# Fitting a nanobody to a putative zinc ribbon protein

This site poses a mixed chemical problem. Nonpolar side chains on the target's strands and helices lie near loops bearing lysines and aspartates, so a binder must cover greasy surface without stranding polar groups. The target is a putative zinc ribbon domain-containing protein from the candidate division Zixibacteria, possibly a single domain of it.

Target sequence: MPTSICKACARLMKEKEDFPRGNFDSDYCASCVDHKGNLKPRDIIRVNMIRYRVNNTGVSEEEAAEIVDNLMRSLPAWNKPKTPTT

Starting nanobody: QVQLVETGGGLVQAGGSLRLSCVASGGLSSNLFVGWFRQAPGKERDFVAGILIAFGMTYYQDSVKGRFTISRDNAKNTVYLQMNSLKPEDTAVYYCKAMNLSGSRRSGDGNVWGRGTLVTVSS

The two are predicted to dock like this:
């Protein structure tokens, strides 16, 4: 089984169910794409990441939001290279 | 491009410990994900543990949680895998892999593997 990191939420993708529609070449996990395979809006993914951290670590929503915002800035889905100035 | 060298493999009795090192010549740049994978005879290469270099965020396969710890030392360009409470089923060649998160390339393309280090756990 291939192993990857979701470029939108940093979730580990190691099981078939982690890949959308079984596409092992996907840059994103199944939780980050809609039923058509399109990447969900950033705000939706952000809210889900915050909820997950609150539920699983017990940190405050405010602390979780700070962690999530910092993480998302470093991820390729949201930290795209600037368009070249040509 | 980064080049990876694993060290620290060897023979150890069940219940014992080993620490693997993965040295990244060319540097541990902040856009890397570094992972340890293992391959037992006749099996595919399986994920063990990983770390996002920029964030220090760690990942573990369920079968090694609580026994293995991945860490990094950015000054030494090194990622470590501390393996405790080793079992015979942990016997494998352990590989270090670096994945550059700045591109959309995945397995096999733009990724770098080390040569591997053998870990043998005797019962």
């Amino acid at each position: 089984m291939p192993t990857s990191i979701c470029k939108a939420c940093a979730r580990l993708m190691k099981e078939k169910e982690d890949f959308p529609r079984g596409n092992f070449d996907s840059d994103y996990c199944a939780s980050c794409v809609d039923h058509k395979g399109n990447l969900k809006p950033r705000d939706i993914i952000r809210v889900n990441m915050i909820r997950y951290r609150v539920n699983n670590t017990g940190v405050s929503e405010e602390e979780a939001a700070e962690i999530v915002d910092n993480l998302m800035r470093s991820l390729p889905a949201w930290n795209k290279p600037k368009t070249p100035t040509t | 491009q980064v080049q990876l060298v694993e060290t620290g493999g060897g023979l150890v009795q069940a219940g014992g410990s080993l620490r693997l090192s993965c040295v990244a010549s060319g540097g541990l740049s902040s856009n890397l994900f570094v992972g340890w994978f293992r391959q037992a005879p006749g099996k595919e290469r399986d994920f063990v543990a990983g770390i996002l270099i920029a964030f220090g965020m760690t990942y573990y396969q369920d079968s090694v949680k609580g026994r293995f710890t991945i860490s990094r030392d950015n000054a030494k360009n090194t990622v470590y895998l501390q393996m405790n409470s080793l079992k015979p089923e942990d016997t494998a060649v352990y590989y270090c892999k670096a994945m550059n998160l700045s591109g959309s390339r995945r397995s096999g393309d733009g990724n770098v593997w080390g040569r591997g280090t053998l870990v043998t756990v005797s019962s």

All structures and binding effects here are predicted by computation, and none is measured. Numbering runs sequentially along each chain, without an antibody scheme. Substitutions are always in the binder, and each mutant is compared with the parent sequence, the best design so far.

## The strand surface and CDR3

Y59V ranks far worse. In the parent, Tyr59 of CDR2 rests against the target's Ile5 and Leu12 and hydrogen-bonds to the backbone of Ala10. The mutant has no reliable binding pose, plausibly because valine lacks both the ring's reach and its hydroxyl.

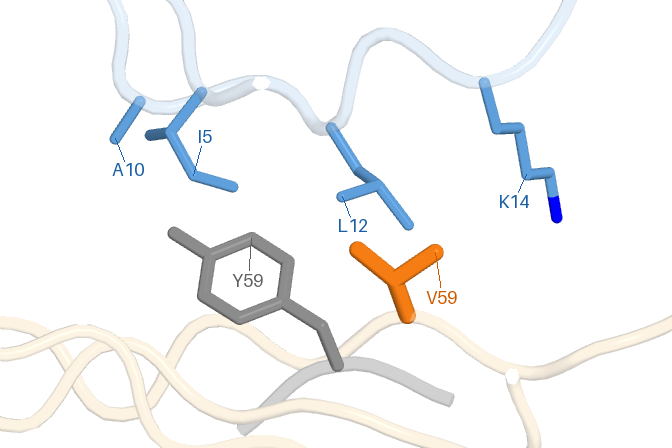
Y59V beside target Ile5, Ala10, Leu12 and Lys14, with the old side chain gray, the new one orange and target residues blue. Only one of the repeated predictions is pictured each time, with dashes for its possible hydrogen bonds; the text follows the consensus of the predictions, so the two can differ.

R106G leaves the ranking about the same. This CDR3 position gives up its contact with target Asp25, while binder Met99 gains one with Ser4. Despite the complementary charges, the arginine appears dispensable.

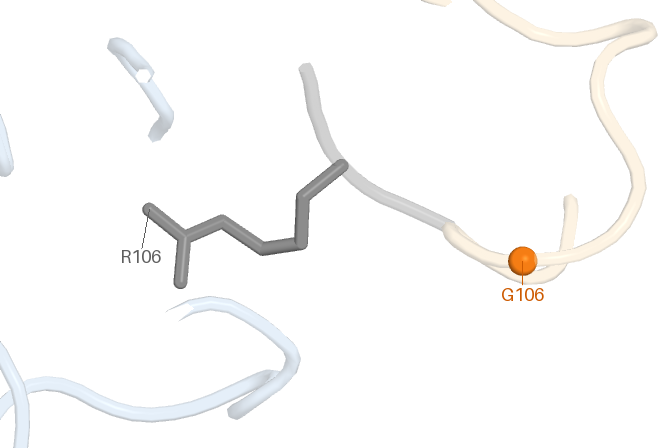
R106G, with the old binder laid onto the new pose and no target residue near enough to draw.

Y59W+G103D is expected to hurt badly, and no dependable pose emerges. The parent has Tyr59 on the strands and a hydrogen bond from the Gly103 backbone to target Lys7. Tryptophan may be too bulky, or aspartate may disturb CDR3; the pair cannot tell us which.

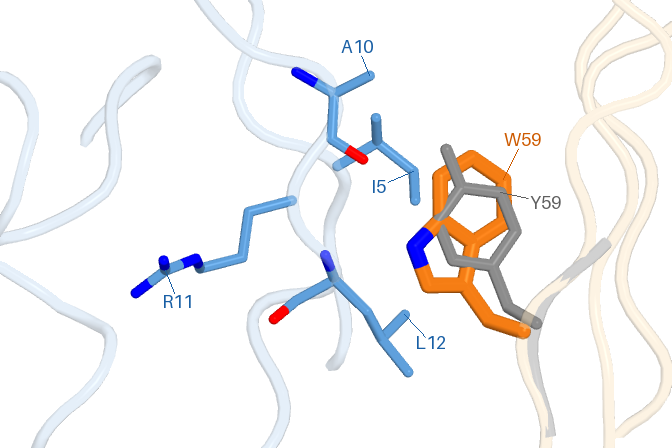
Y59W laid onto the earlier pose, near target Ile5, Ala10, Arg11 and Leu12.

With Y59R, the design ranks much worse and has no settled pose. Arginine can donate hydrogen bonds, but its charged tip is probably a poor replacement for a ring against target Ile5 and Leu12.

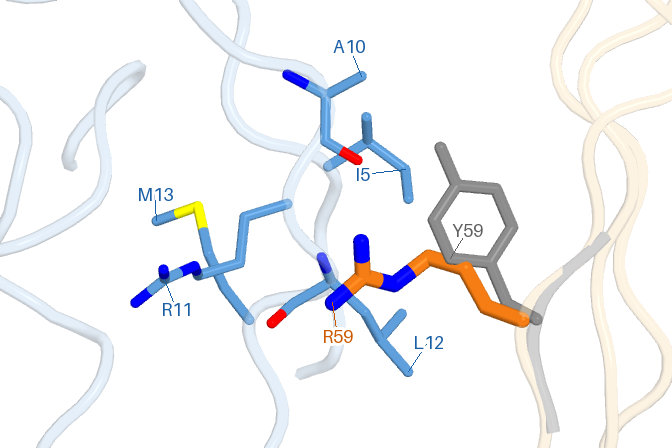
Y59R laid onto the earlier pose, among target Ile5, Ala10, Arg11, Leu12 and Met13.

Y59V+S104G also ranks far worse, with an uncertain pose. Binder Ser104 only grazes target Lys7 in the parent, and Y59V alone is enough to produce a drop of this kind.

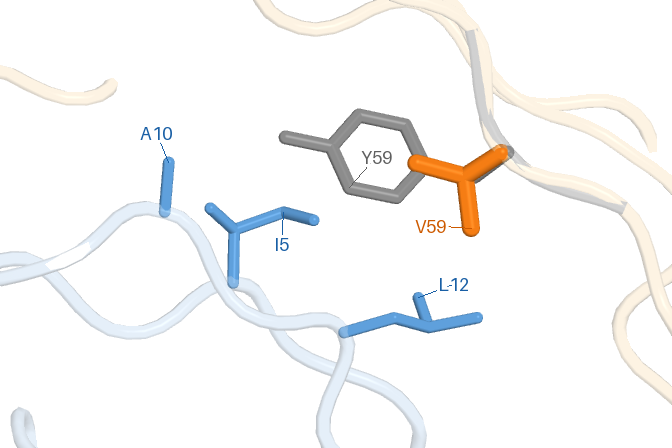
Y59V from the double mutant, laid onto the earlier pose beside target Ile5, Ala10 and Leu12.

S104G by itself makes little predicted difference. Glycine still grazes target Lys7, although the backbone bond from binder Gly103 to that lysine disappears. This supports blaming valine in the preceding mutant.

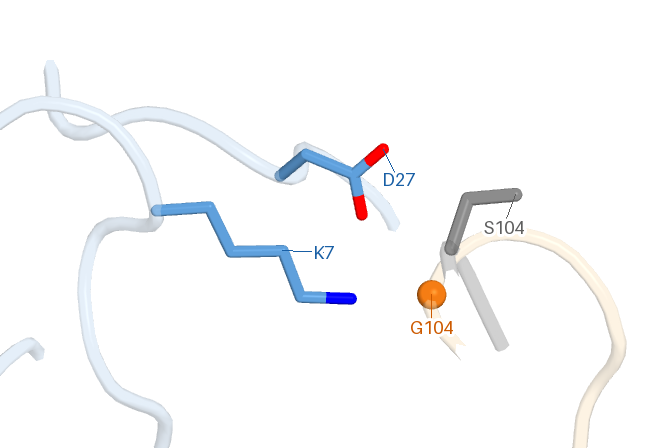
S104G near target Lys7 and Asp27.

Y59K is expected to hurt greatly. No credible pose replaces the tyrosine's contacts with target Ile5, Ala10 and Leu12. As with arginine, a flexible, charged chain seems unable to stand in for a flat ring.

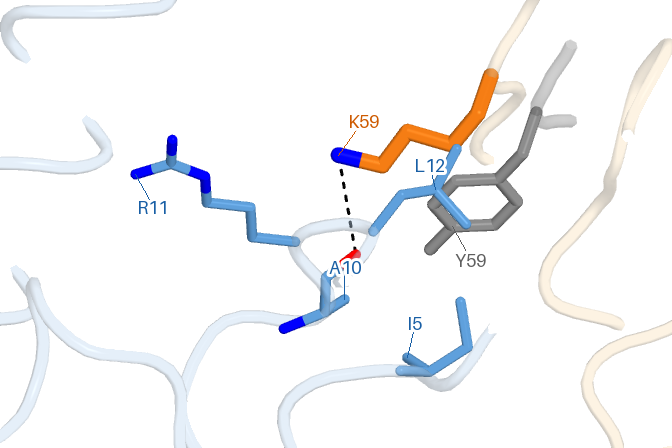
Y59K beside target Ile5, Ala10, Arg11 and Leu12.

## CDR3 and the target's loops

G103I ranks better and becomes the parent sequence. Position 103 keeps its backbone bond to target Lys7, while binder Arg105 gains contact with Ser4 and a bond from its backbone to Asp27. Since the isoleucine adds no contact itself, we may infer that its branched side chain restricts the loop to a useful shape.

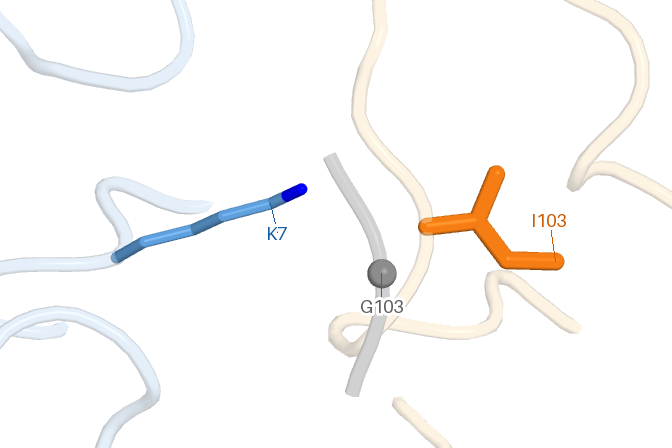
G103I next to target Lys7.

S102R is expected to help, and it too is carried forward. Serine has no lasting contact here, whereas arginine lies against target Pro76 and hydrogen-bonds to the backbone of Asn79. Its length probably matters: the hydrocarbon stem can cover proline while the tip reaches a carbonyl.

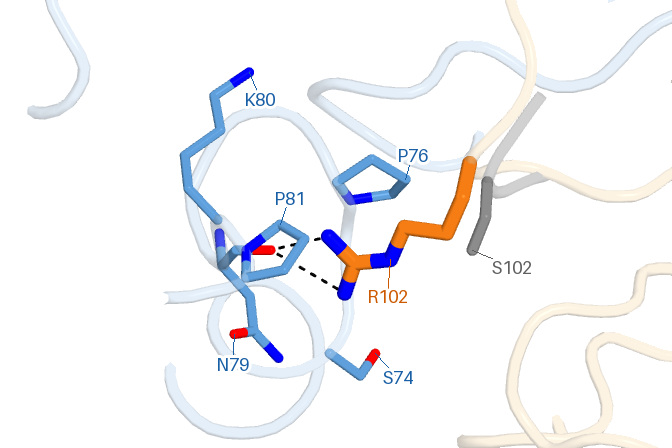
S102R among target Ser74, Pro76, Asn79, Lys80 and Pro81.

## CDR2 together with position 105

L52P+R105K ranks far worse and yields no trustworthy pose. In the parent, Leu52 brushes target Ala10, Leu71 and Leu75. Arg105 contacts Ser4 and Asp25, bonds to Ser4 and the backbones of Phe24 and Ser26, and uses its own backbone to bond to Asp27. Proline could distort CDR2, and lysine cannot reproduce arginine's spread of donors, but neither is tested alone.

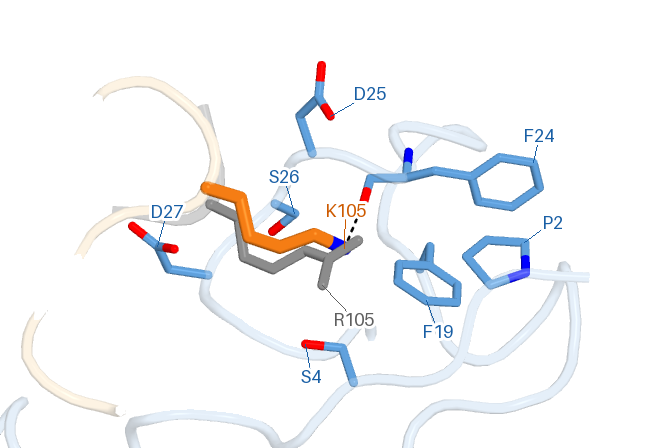
R105K near target Ser4, Phe24, Asp25, Ser26 and Asp27.

F55V+R105I ranks better, so both substitutions enter the parent sequence. Phe55 sits against target Ile67, Asn70 and Leu71, whereas valine only skims Asn70, Leu71 and Ser74. Ile105 gives up arginine's side-chain hydrogen bonds, lies against Asp25 and Asp27, and keeps the backbone bond to Asp27. The contacts do not readily explain the gain, and neither substitution can claim it alone. Evidently, though, position 105 can do without a positive charge.

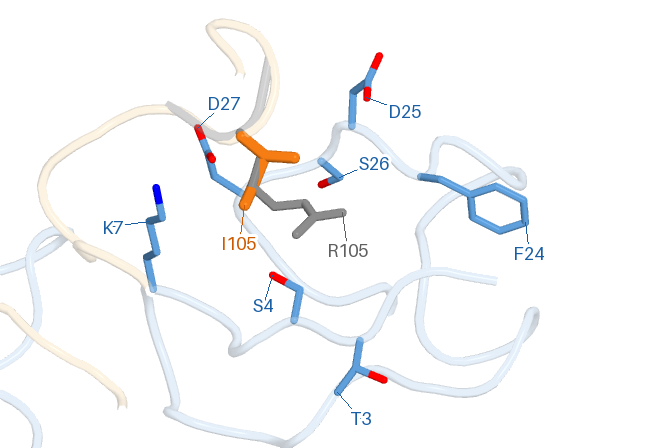
R105I near target Ser4, Phe24, Asp25, Ser26 and Asp27.

## Across the three CDRs

S29K+R106S ranks level with the parent. Position 29, in CDR1, has no persistent target contact as either residue, and position 106 only grazes Asp25 before and after.

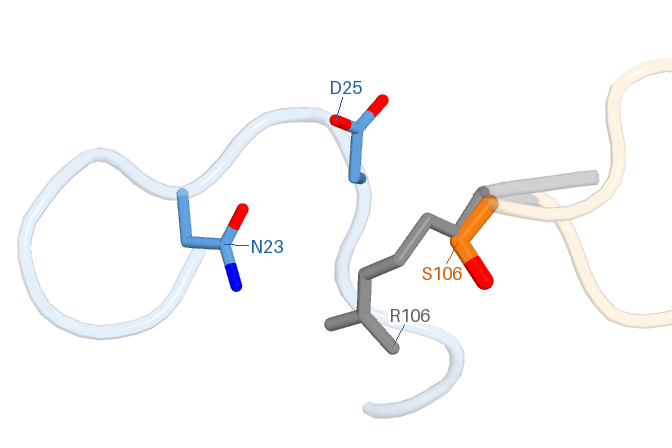
R106S beside target Asn23 and Asp25.

Y59G ranks far below the parent, without a reliable pose. Glycine offers nothing to cover target Ile5 and Leu12 or to reach Ala10. The substitutions accumulated elsewhere apparently cannot compensate.

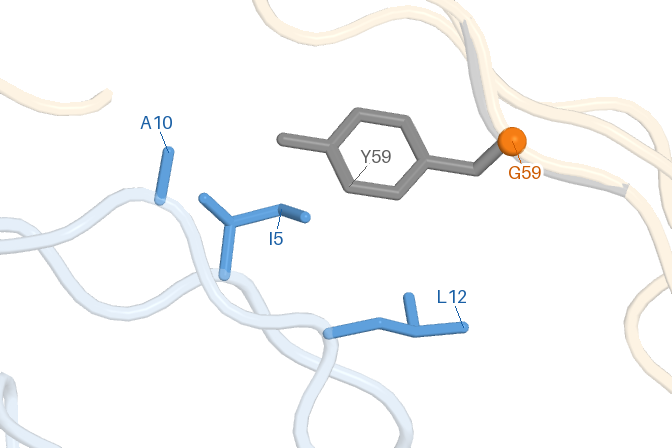
Y59G laid onto the earlier pose, near target Ile5, Ala10 and Leu12.

For M99I+R106S, the ranking hardly moves. Binder Met99 rests on target Ser4, while isoleucine only brushes Thr3 and Ser4. Ser106 sits closer against Asp25 than arginine does, and binder Leu101 picks up Ile5, with no net benefit.

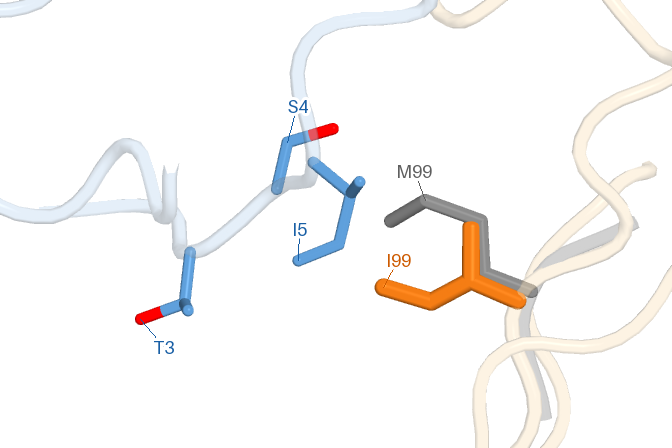
M99I from the double mutant, beside target Thr3, Ser4 and Ile5.

M99I alone is also predicted to be neutral. The contact with target Ser4 again loosens to a light touch on Thr3 and Ser4, suggesting that methionine's closer fit contributes little.

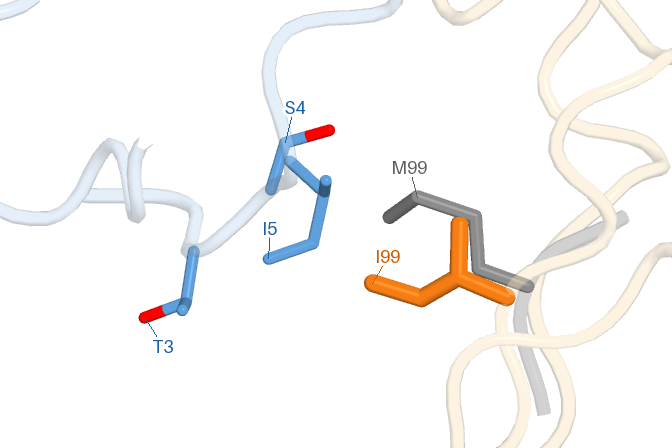
M99I as a single substitution, beside target Thr3, Ser4 and Ile5.

S29K alone has no appreciable effect on the ranking. Neither side chain engages the target steadily, so the added charge presumably stays in solvent.

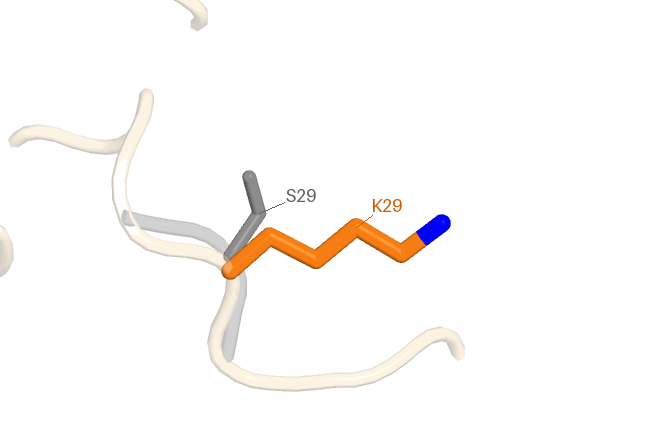
S29K, with no target residue close enough to draw.

D109E ranks about the same as the parent. Lengthening this CDR3 acid preserves its charge and still leaves it without a lasting partner on the target.

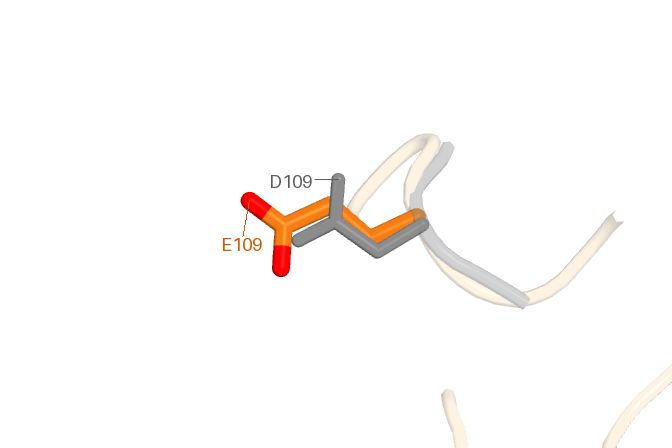
D109E, with no target residue within drawing range.

V55E+I103S is expected to hurt severely. Glu55 presses on target Asn70 and Leu71, which valine only skims. Ser103 retains the backbone bond to Lys7, but the bonds to target Asp27 from binder Ser104 and the Ile105 backbone are lost. A charge against leucine could be costly, and so could a slacker CDR3, though the two are not separated. Notice that closer contact need not mean a better design.

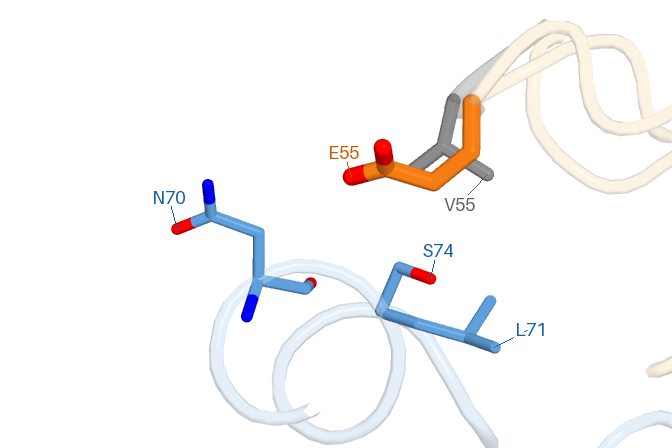
V55E beside target Asn70, Leu71 and Ser74.

## What the target asks of a binder

The best design overall carries F55V+S102R+G103I+R105I. It ranks far better than the starting nanobody, and its interface is predicted with confidence.

Final nanobody: QVQLVETGGGLVQAGGSLRLSCVASGGLSSNLFVGWFRQAPGKERDFVAGILIAVGMTYYQDSVKGRFTISRDNAKNTVYLQMNSLKPEDTAVYYCKAMNLRISIRSGDGNVWGRGTLVTVSS

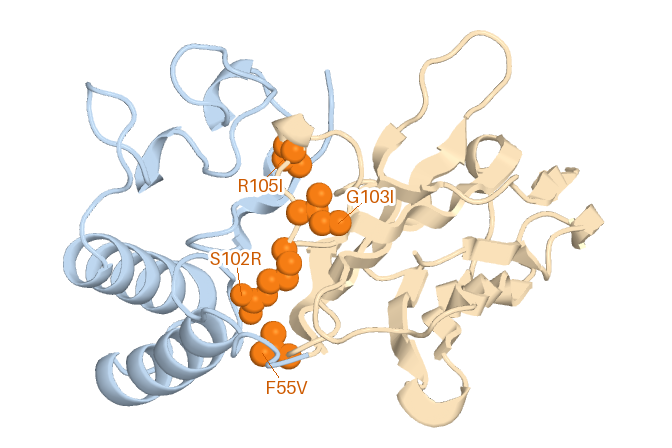
The final complex, with the target pale blue, the binder pale orange and side chains that differ from the start as orange spheres.

The predictions favor tyrosine at binder position 59, where a ring covers target Ile5 and Leu12 and a hydroxyl can reach the Ala10 backbone. Around it, binder Phe33, Phe37, Phe47 and Met57 meet target Ile5, Thr3, Leu12 and Leu71 respectively, while Gln61 bonds to Lys14 and Lys97 to the Thr3 backbone. These supporting positions are untested.

In CDR3, the predictions favor a long hydrogen-bond donor, Arg102, against target Pro76, Pro81 and the Asn79 backbone, and a branched Ile103 that may steady the loop. The backbones of binder Leu101 and Ile103 bond to target Lys7, while Ser104 and the Ile105 backbone bond to Asp27. Nonpolar Val55 and Ile105 are favored as a pair. Positions 29, 99, 106 and 109 tolerate the substitutions tried, without gain.

Above all, the predictions argue against small or positively charged side chains at position 59. They also disfavor Y59W+G103D, L52P+R105K and V55E+I103S as combinations, without establishing which member of each does the damage.